A nanobody against D-alanyl carrier protein

The target was the D-alanyl carrier protein of Heyndrickxia ginsengihumi.

Target sequence: MEKQEVFNMLAEVCQDDVVVNEPDIDLFEHNLLDSFGIITLLVEIEGRFGISIPITEFTREEWNTPNQIARKLAERE

Starting nanobody, numbered sequentially along the chain: QVQLQESGGGLVQAGGSLRLSCAASGSIDNIVAMGWYRQAPGKEREFVATISEDGEKLYADSVKGRFTISRDNAKNTVYLQMNSLKPEDTAVYYCAVFVEGPDGSTFFDGYWGQGTQVTVSS

A model of the two together, with the target as the first chain:
């Protein structure tokens, strides 16, 4: 299912499996995702899921947990 | 405000090379990354390559091994060396610059150039 694929992708980008085990962890407060990591993530999202997200839509308030990212991607499918 | 000046596009035969340049000026103190996207007729804009301030590079799979991104931090200029060009590389190439947002609530302000045409003939 797409949710688990999103978490696996995030674990690769963040280089930490905590994102699979704690899907409500704040990726930015815990330094799991930095500015270049965001660019990497958006490229991976397009490559894996065919979803193009303008980088200016990616905000700390709405995209800060694995669950939020998965929900945002599901909305765009 | 960021101004972008792109150059280096043109017509080239398959197997040839081109080098694109994009210089950024204006409010550029917090550049996080610079890069290139492209858009072929009838297709959506797609990622080509980015380079971070620290020199970390990312490429689309379709261009790995053929394209090289680099930057000159003193001039705030990004380059795309395109080798072994194929007709499928024909597109308008857009420079993209990403700066950190003012307070961290929005990560990036993104700026785009007007684009430069690259045409690869067989």
């Amino acid at each position: 299912m797409e949710k688990q694929e999103v978490f696996n992708m995030l674990a690769e980008v963040c280089q930490d499996d905590v994102v699979v085990n704690e899907p409500d962890i704040d990726l930015f407060e815990h330094n799991l995702l930095d500015s270049f990591g965001i660019i990497t993530l958006l490229v991976e999202i397009e490559g894996r899921f065919g979803i193009s997200i303008p980088i200016t839509e990616f905000t700390r308030e709405e995209w800060n947990t694995p669950n939020q990212i998965a929900r945002k991607l599901a909305e765009r499918e | 405000q960021v101004q972008l000046q792109e150059s280096g596009g043109g017509l080239v035969q398959a197997g040839g090379s081109l080098r694109l340049s994009c210089a950024a000026s204006g409010s550029i103190d917090n550049i996080v990354a610079m890069g290139w996207y492209r858009q072929a007729p009838g297709k959506e804009r797609e990622f080509v390559a980015t380079i971070s301030e620290d020199g970390e590079k990312l490429y689309a799979d379709s261009v790995k091994g053929r394209f090289t991104i680099s930057r000159d931090n003193a001039k705030n200029t990004v380059y795309l060396q395109m080798n072994s060009l194929k007709p499928e590389d024909t597109a308008v190439y857009y420079c993209a610059v990403f700066v950190e947002g003012p307070d961290g609530s929005t990560f990036f302000d993104g700026y785009w150039g007007q684009g430069t045409q690259v045409t690869v003939s067989s």

All structures and binding outcomes described here were predicted computationally, not measured.

(1) With I51V/S52F introduced into CDR2, the predicted affinity of the binder for the target held roughly steady. Binder S52 had rested against target F36, which binder I51 only grazed. The variant could not be placed on the target with confidence, so its contacts offered no explanation. The starting design remained the incumbent.

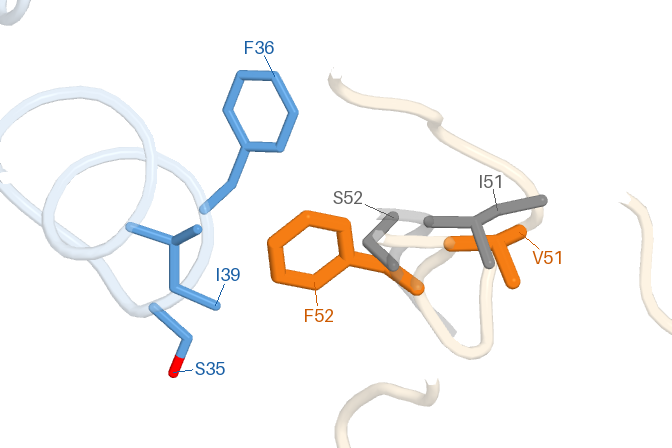
I51V/S52F near target S35, F36 and I39, with old side chains in gray, new ones in orange and target residues in blue. These views use one predicted model apiece and draw its polar contacts as dashes; a bond that most other predictions lack is treated as absent in the text.

(2) The predicted affinity conferred by E56R, in CDR2, exceeded that of the incumbent. The glutamate had lain against target F36; the arginine kept that contact and added a salt bridge to target D34. Placing a positive charge beside this acidic loop residue probably accounted for the gain. Binder E100 also acquired a hydrogen bond to target S35. E56R was carried forward.

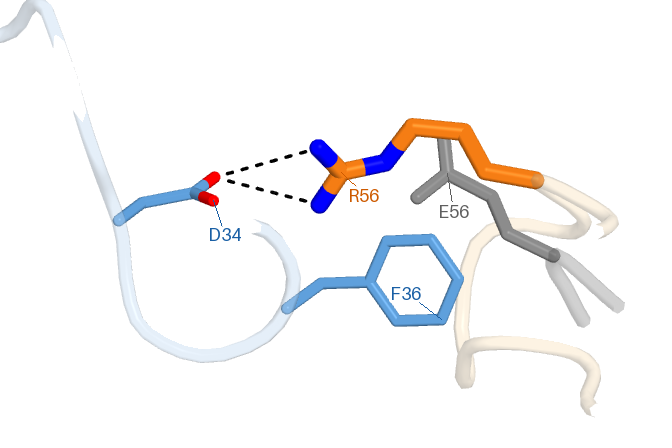
E56R with target D34 and F36.

(3) S105Q, in CDR3, left the modelled interaction with the target essentially unchanged. The serine had brushed target R60, and the longer glutamine made only glancing contact with target T59, R60 and E61. Extra reach without a firm polar partner apparently added little, and the substitution was not kept.

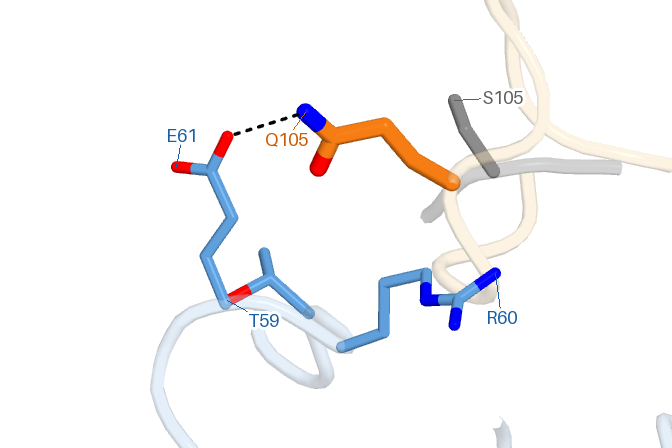
S105Q with target T59, R60 and E61.

(4) With F107P/F108L introduced into CDR3, predicted affinity rose. In the incumbent, both phenylalanines had been marginal, skimming target T56 and, for binder F108, target I55. The proline settled against target I38, F58 and R60, and the leucine against target S35, I38, I39 and I55. Binder F98 also gained contact with target I55. Smaller nonpolar side chains may have let the loop seat more closely, although their contributions could not be separated. Both were carried forward.

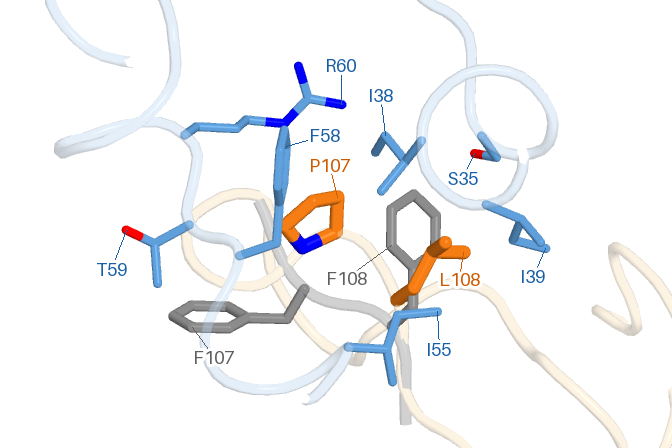
F107P/F108L with target S35, I38, I39, I55, F58 and R60, the old binder overlaid on the new pose.

(5) The computed affinity conferred by I51L/E100Y/L108Q trailed that of the incumbent. Binder L51 made no lasting contact, while Y100 lay against target S35. At binder position 108, glutamine gave up the leucine's hold on target S35, I38 and I39 and scarcely reached I55. A polar amide plausibly suited these isoleucines poorly, and new hydrogen bonds from binder S105 did not rescue the variant. It was discarded.

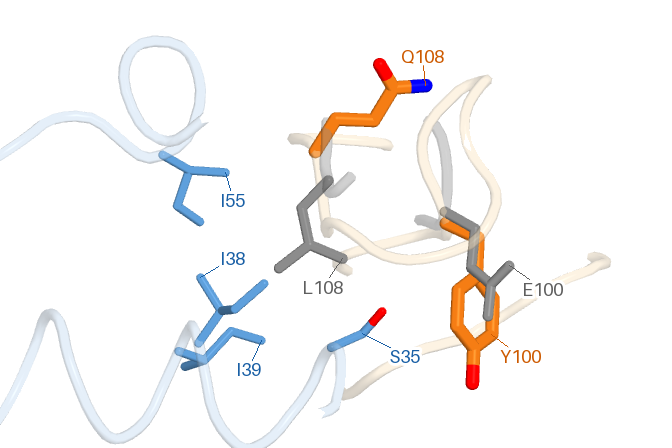
E100Y and L108Q with target S35, I38, I39 and I55.

(6) S52D/G104L/D109W weakened the predicted interaction with the target. In CDR2, the aspartate stayed against target F36, although binder A33 lost contact with that ring. In CDR3, the backbone hydrogen bond from G104 to target R60 gave way to a faint leucine contact, while W109 pressed against target T56, which D109 had only skirted. No single cause could be assigned, and the incumbent stood.

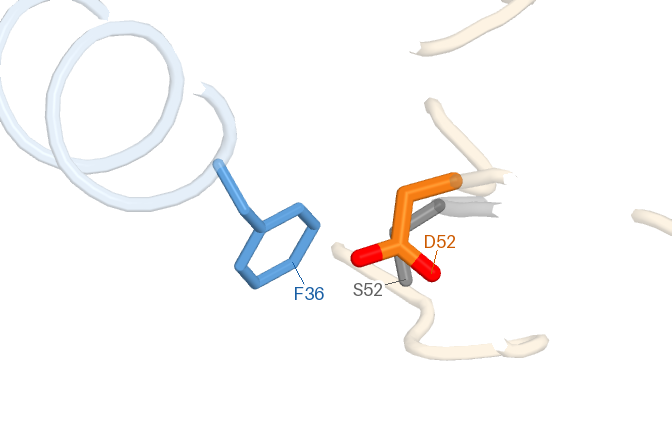
S52D with target F36.

(7) With I51F/L108I introduced, modelled affinity fell. Binder F51 lost the isoleucine's slight contact with target F36, and binder I108 held none of the leucine's contacts with target S35, I38, I39 and I55. Isoleucine is as hydrophobic as leucine but branches nearer the backbone, so shape may have mattered at 108, though I51F could also have contributed. Neither was kept.

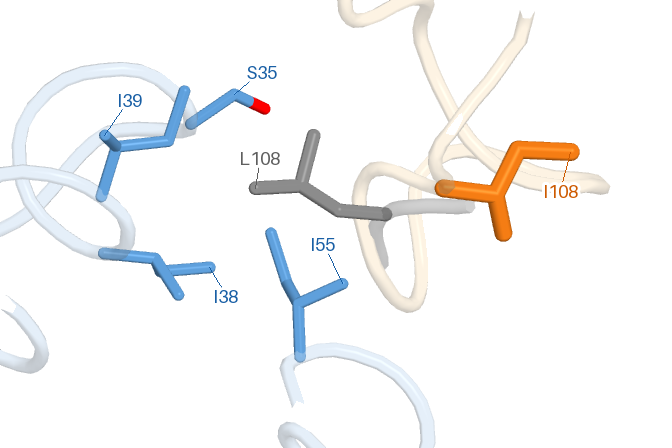
L108I with target S35, I38, I39 and I55.

(8) The predicted affinity conferred by T106H, in CDR3, about equalled that of the incumbent. The threonine had lightly touched target T56, F58 and T59, whereas the histidine lay firmly against T59 alone. One closer contact with this polar loop residue seemed to be worth little, and the incumbent was retained.

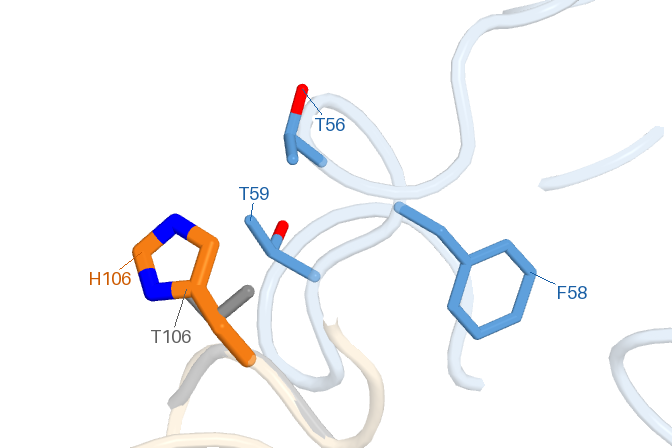
T106H with target T56, F58 and T59.

(9) S105R weakened the modelled interaction with the target. The serine's backbone had been hydrogen-bonded to that of target R60. In a shifted pose, the arginine bonded instead to target S35 and the backbone of target F28 and L33, but its positive charge sat close to R60. Binder T106 gained contacts, while P107 parted from target F58 and R60, and L108 from target S35. Repulsion and displacement of CDR3 probably outweighed the new bonds, and the variant was dropped.

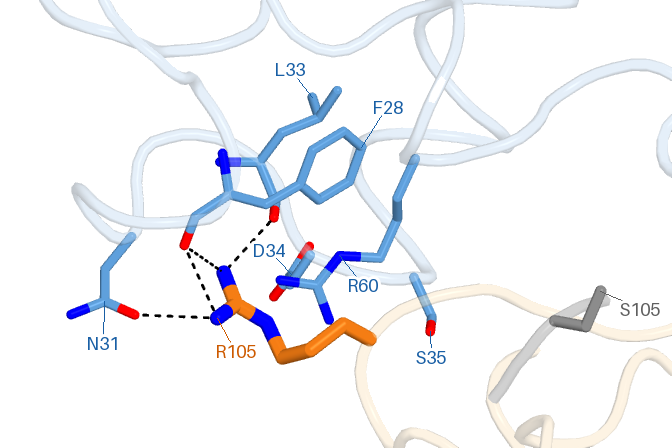
S105R with target F28, L33, S35 and R60, the old binder overlaid on the new pose.

(10) With G104E introduced into CDR3, predicted affinity held about steady. The glycine's backbone hydrogen bond to target R60 disappeared, and the glutamate only grazed that arginine, forming no salt bridge despite its opposite charge. The backbone bond therefore appeared dispensable. The incumbent was unchanged.

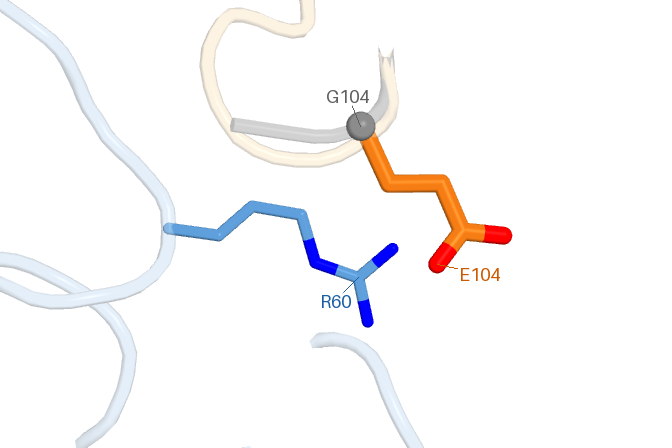
G104E with target R60.

(11) The computed affinity conferred by F98L/L108T, both in CDR3, trailed that of the incumbent. Binder F98 had spanned target I39 and I55, but leucine reached only I39. Threonine at 108 retained just faint contact with target I55 and T56. The pose shifted, bringing binder L58 onto target I39 and giving binder S105 new hydrogen bonds. Thinner nonpolar cover over the target's isoleucines was a likely cause of the decline, and the pair was set aside.

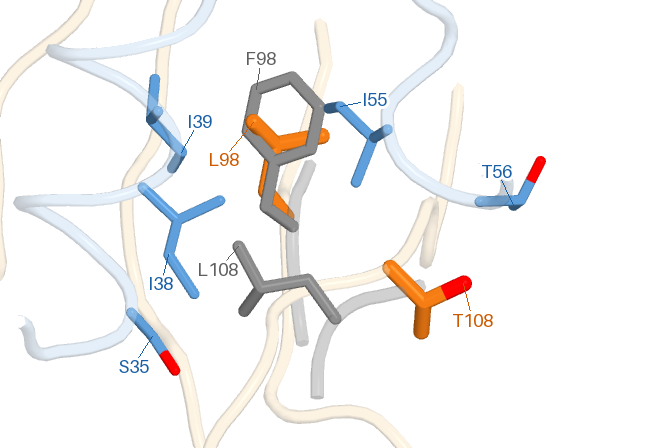
F98L/L108T with target S35, I38, I39, I55 and T56.

(12) T106L/L108F weakened the predicted interaction with the target. Binder L106, replacing a loosely engaged threonine, lay against target I38, F58 and R60, while binder P107 lost the latter two. The phenylalanine restored at 108 kept target S35, I38 and I55 but missed I39. The leucine at 106 may thus have traded contacts with its neighbour while the ring fitted less fully. Neither substitution was retained.

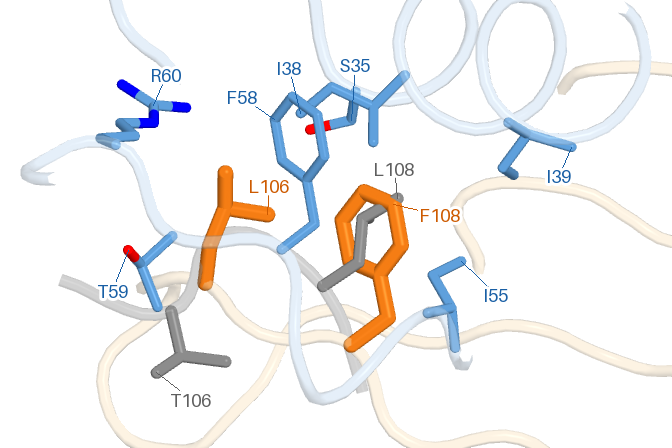
T106L/L108F with target S35, I38, I39, I55, F58 and R60.

(13) With R56E/F98Y/P107F introduced, predicted affinity fell sharply. Glutamate at binder position 56 still met target F36 but forfeited the salt bridge to D34. Phenylalanine at 107 replaced the proline's close fit against target I38, F58 and R60 with marginal contacts. Binder Y98 covered target I39 and I55 as before, which made the two reversions the likelier causes. The incumbent stood.

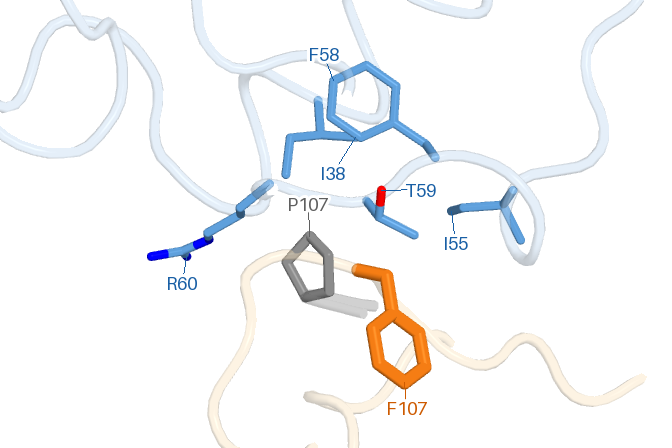
P107F with target I38, I55, F58 and R60.

(14) The modelled affinity conferred by A33W/L58F trailed that of the incumbent by a wide margin. Binder A33, in CDR1, had sat against target F36, and binder L58, in CDR2, against target T40 and V43. No reliable arrangement of the complex emerged for the variant. Tryptophan may have been too bulky for the alanine's place, but the contacts could not confirm this. The pair was discarded.

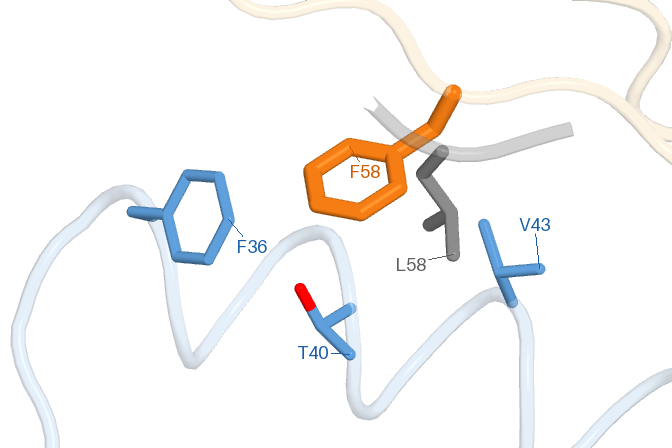
L58F with target F36, T40 and V43.

(15) S52D on its own left the predicted interaction with the target much as it was. Aspartate, like serine, lay against target F36, and binder A33 again lost that contact. The decline in variant 6 therefore probably involved G104L or D109W. S52D was not adopted.

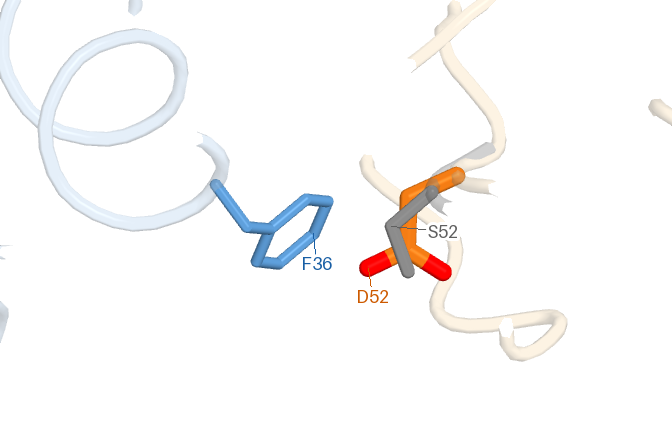
S52D with target F36.

(16) With T50W/G110L introduced, computed affinity held roughly steady. Both substitutions turned slight contacts into close ones: W50, in CDR2, with target F36 and I39, and L110, in CDR3, with target I55. Binder E100 gained a salt bridge to target R60, but binder P107 withdrew from target I38, F58 and R60. Gains and losses may have cancelled, and the incumbent was retained.

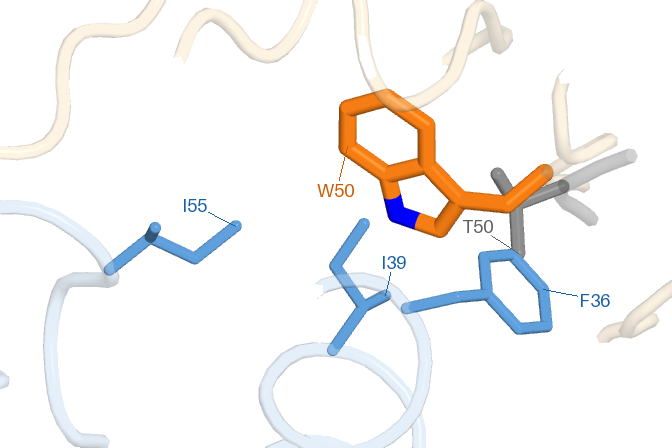
T50W with target F36, I39 and I55.

(17) The predicted affinity conferred by G110A exceeded that of the incumbent. Alanine, like glycine, only brushed target I55, so direct contact did not explain the gain. Instead, binder T106 came against target R60 and hydrogen-bonded to its backbone, while binder P107 moved from target I38, F58 and R60 to T56. Alanine allows fewer backbone conformations than glycine and may have steadied a different arrangement of CDR3. G110A was carried forward.

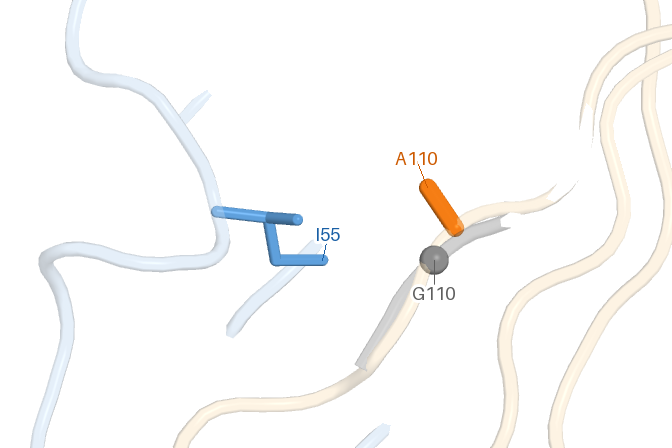
G110A with target I55.

(18) L58F/F98Y/T106G strengthened the predicted interaction with the target. Binder F58 kept the leucine's contacts with target T40 and V43 and extended along the helix to E44. Binder Y98 still covered target I39 and I55, whereas G106 gave up the threonine's contacts with target T59 and R60, including the hydrogen bond. Binder T50 replaced A33 against target F36. The broader ring at 58 may have helped, but no substitution was isolated. Its tolerance here also pointed to A33W as the main problem in variant 14. All three were carried forward.

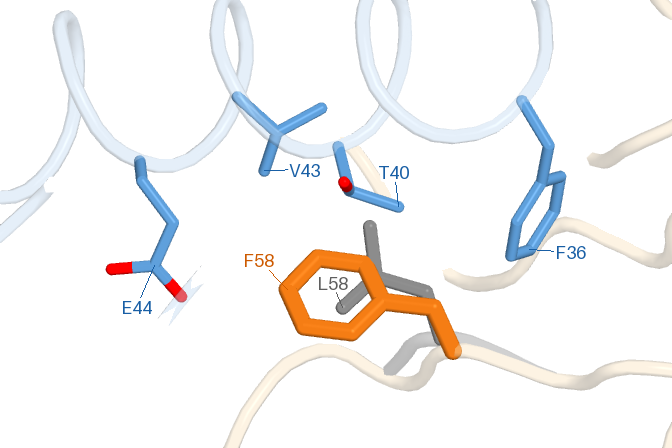
L58F with target F36, T40, V43 and E44.

Variant 18 was the best design overall, with a confidently modelled interface and a predicted affinity far above that of the start. It carried E56R/L58F/F98Y/T106G/F107P/F108L/G110A.

Final sequence: QVQLQESGGGLVQAGGSLRLSCAASGSIDNIVAMGWYRQAPGKEREFVATISEDGRKFYADSVKGRFTISRDNAKNTVYLQMNSLKPEDTAVYYCAVYVEGPDGSGPLDAYWGQGTQVTVSS

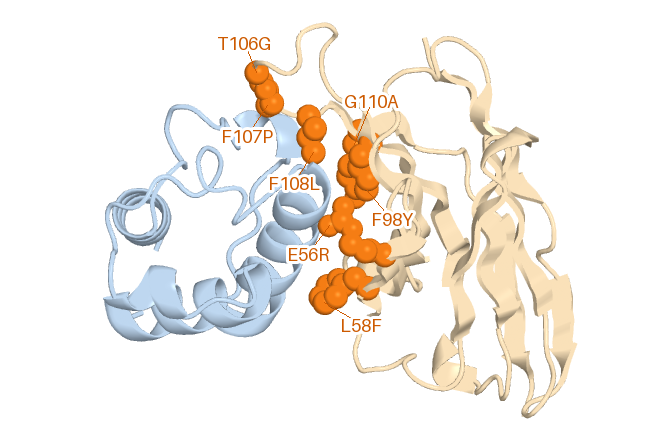
The final complex, with the target in pale blue, the binder in pale orange and side chains that differ from the start as orange spheres.

The predictions favored nonpolar cover of the target's helical surface, flanked by complementary charges. Target I39 and I55 were best served by leucine at binder position 108 and an aromatic ring at 98. Target T40 and V43 were covered by phenylalanine at binder position 58, with framework F47 also meeting V43. Target F36 lay against the small binder residues T50 and S52, and against R56, whose salt bridge to target D34 accompanied a gain from a single substitution. On the other flank, binder E100 paired with target R60 and hydrogen-bonded to target S35, which binder V32 also met. Proline at 107 and alanine at 110 were favored in CDR3, perhaps for loop shape, since the proline's partners changed between incumbents.

The predictions argued against an acidic residue at binder position 56, arginine at 105 beside target R60 and, tentatively, tryptophan at 33. Every variant that replaced binder L108, whether with a polar, beta-branched or aromatic residue, was predicted to bind less well, although each carried other substitutions. Extra bulk or hydrogen bonds did not by themselves ensure a predicted gain. One like-charge pairing, between binder framework E44 and target E46, remained untested.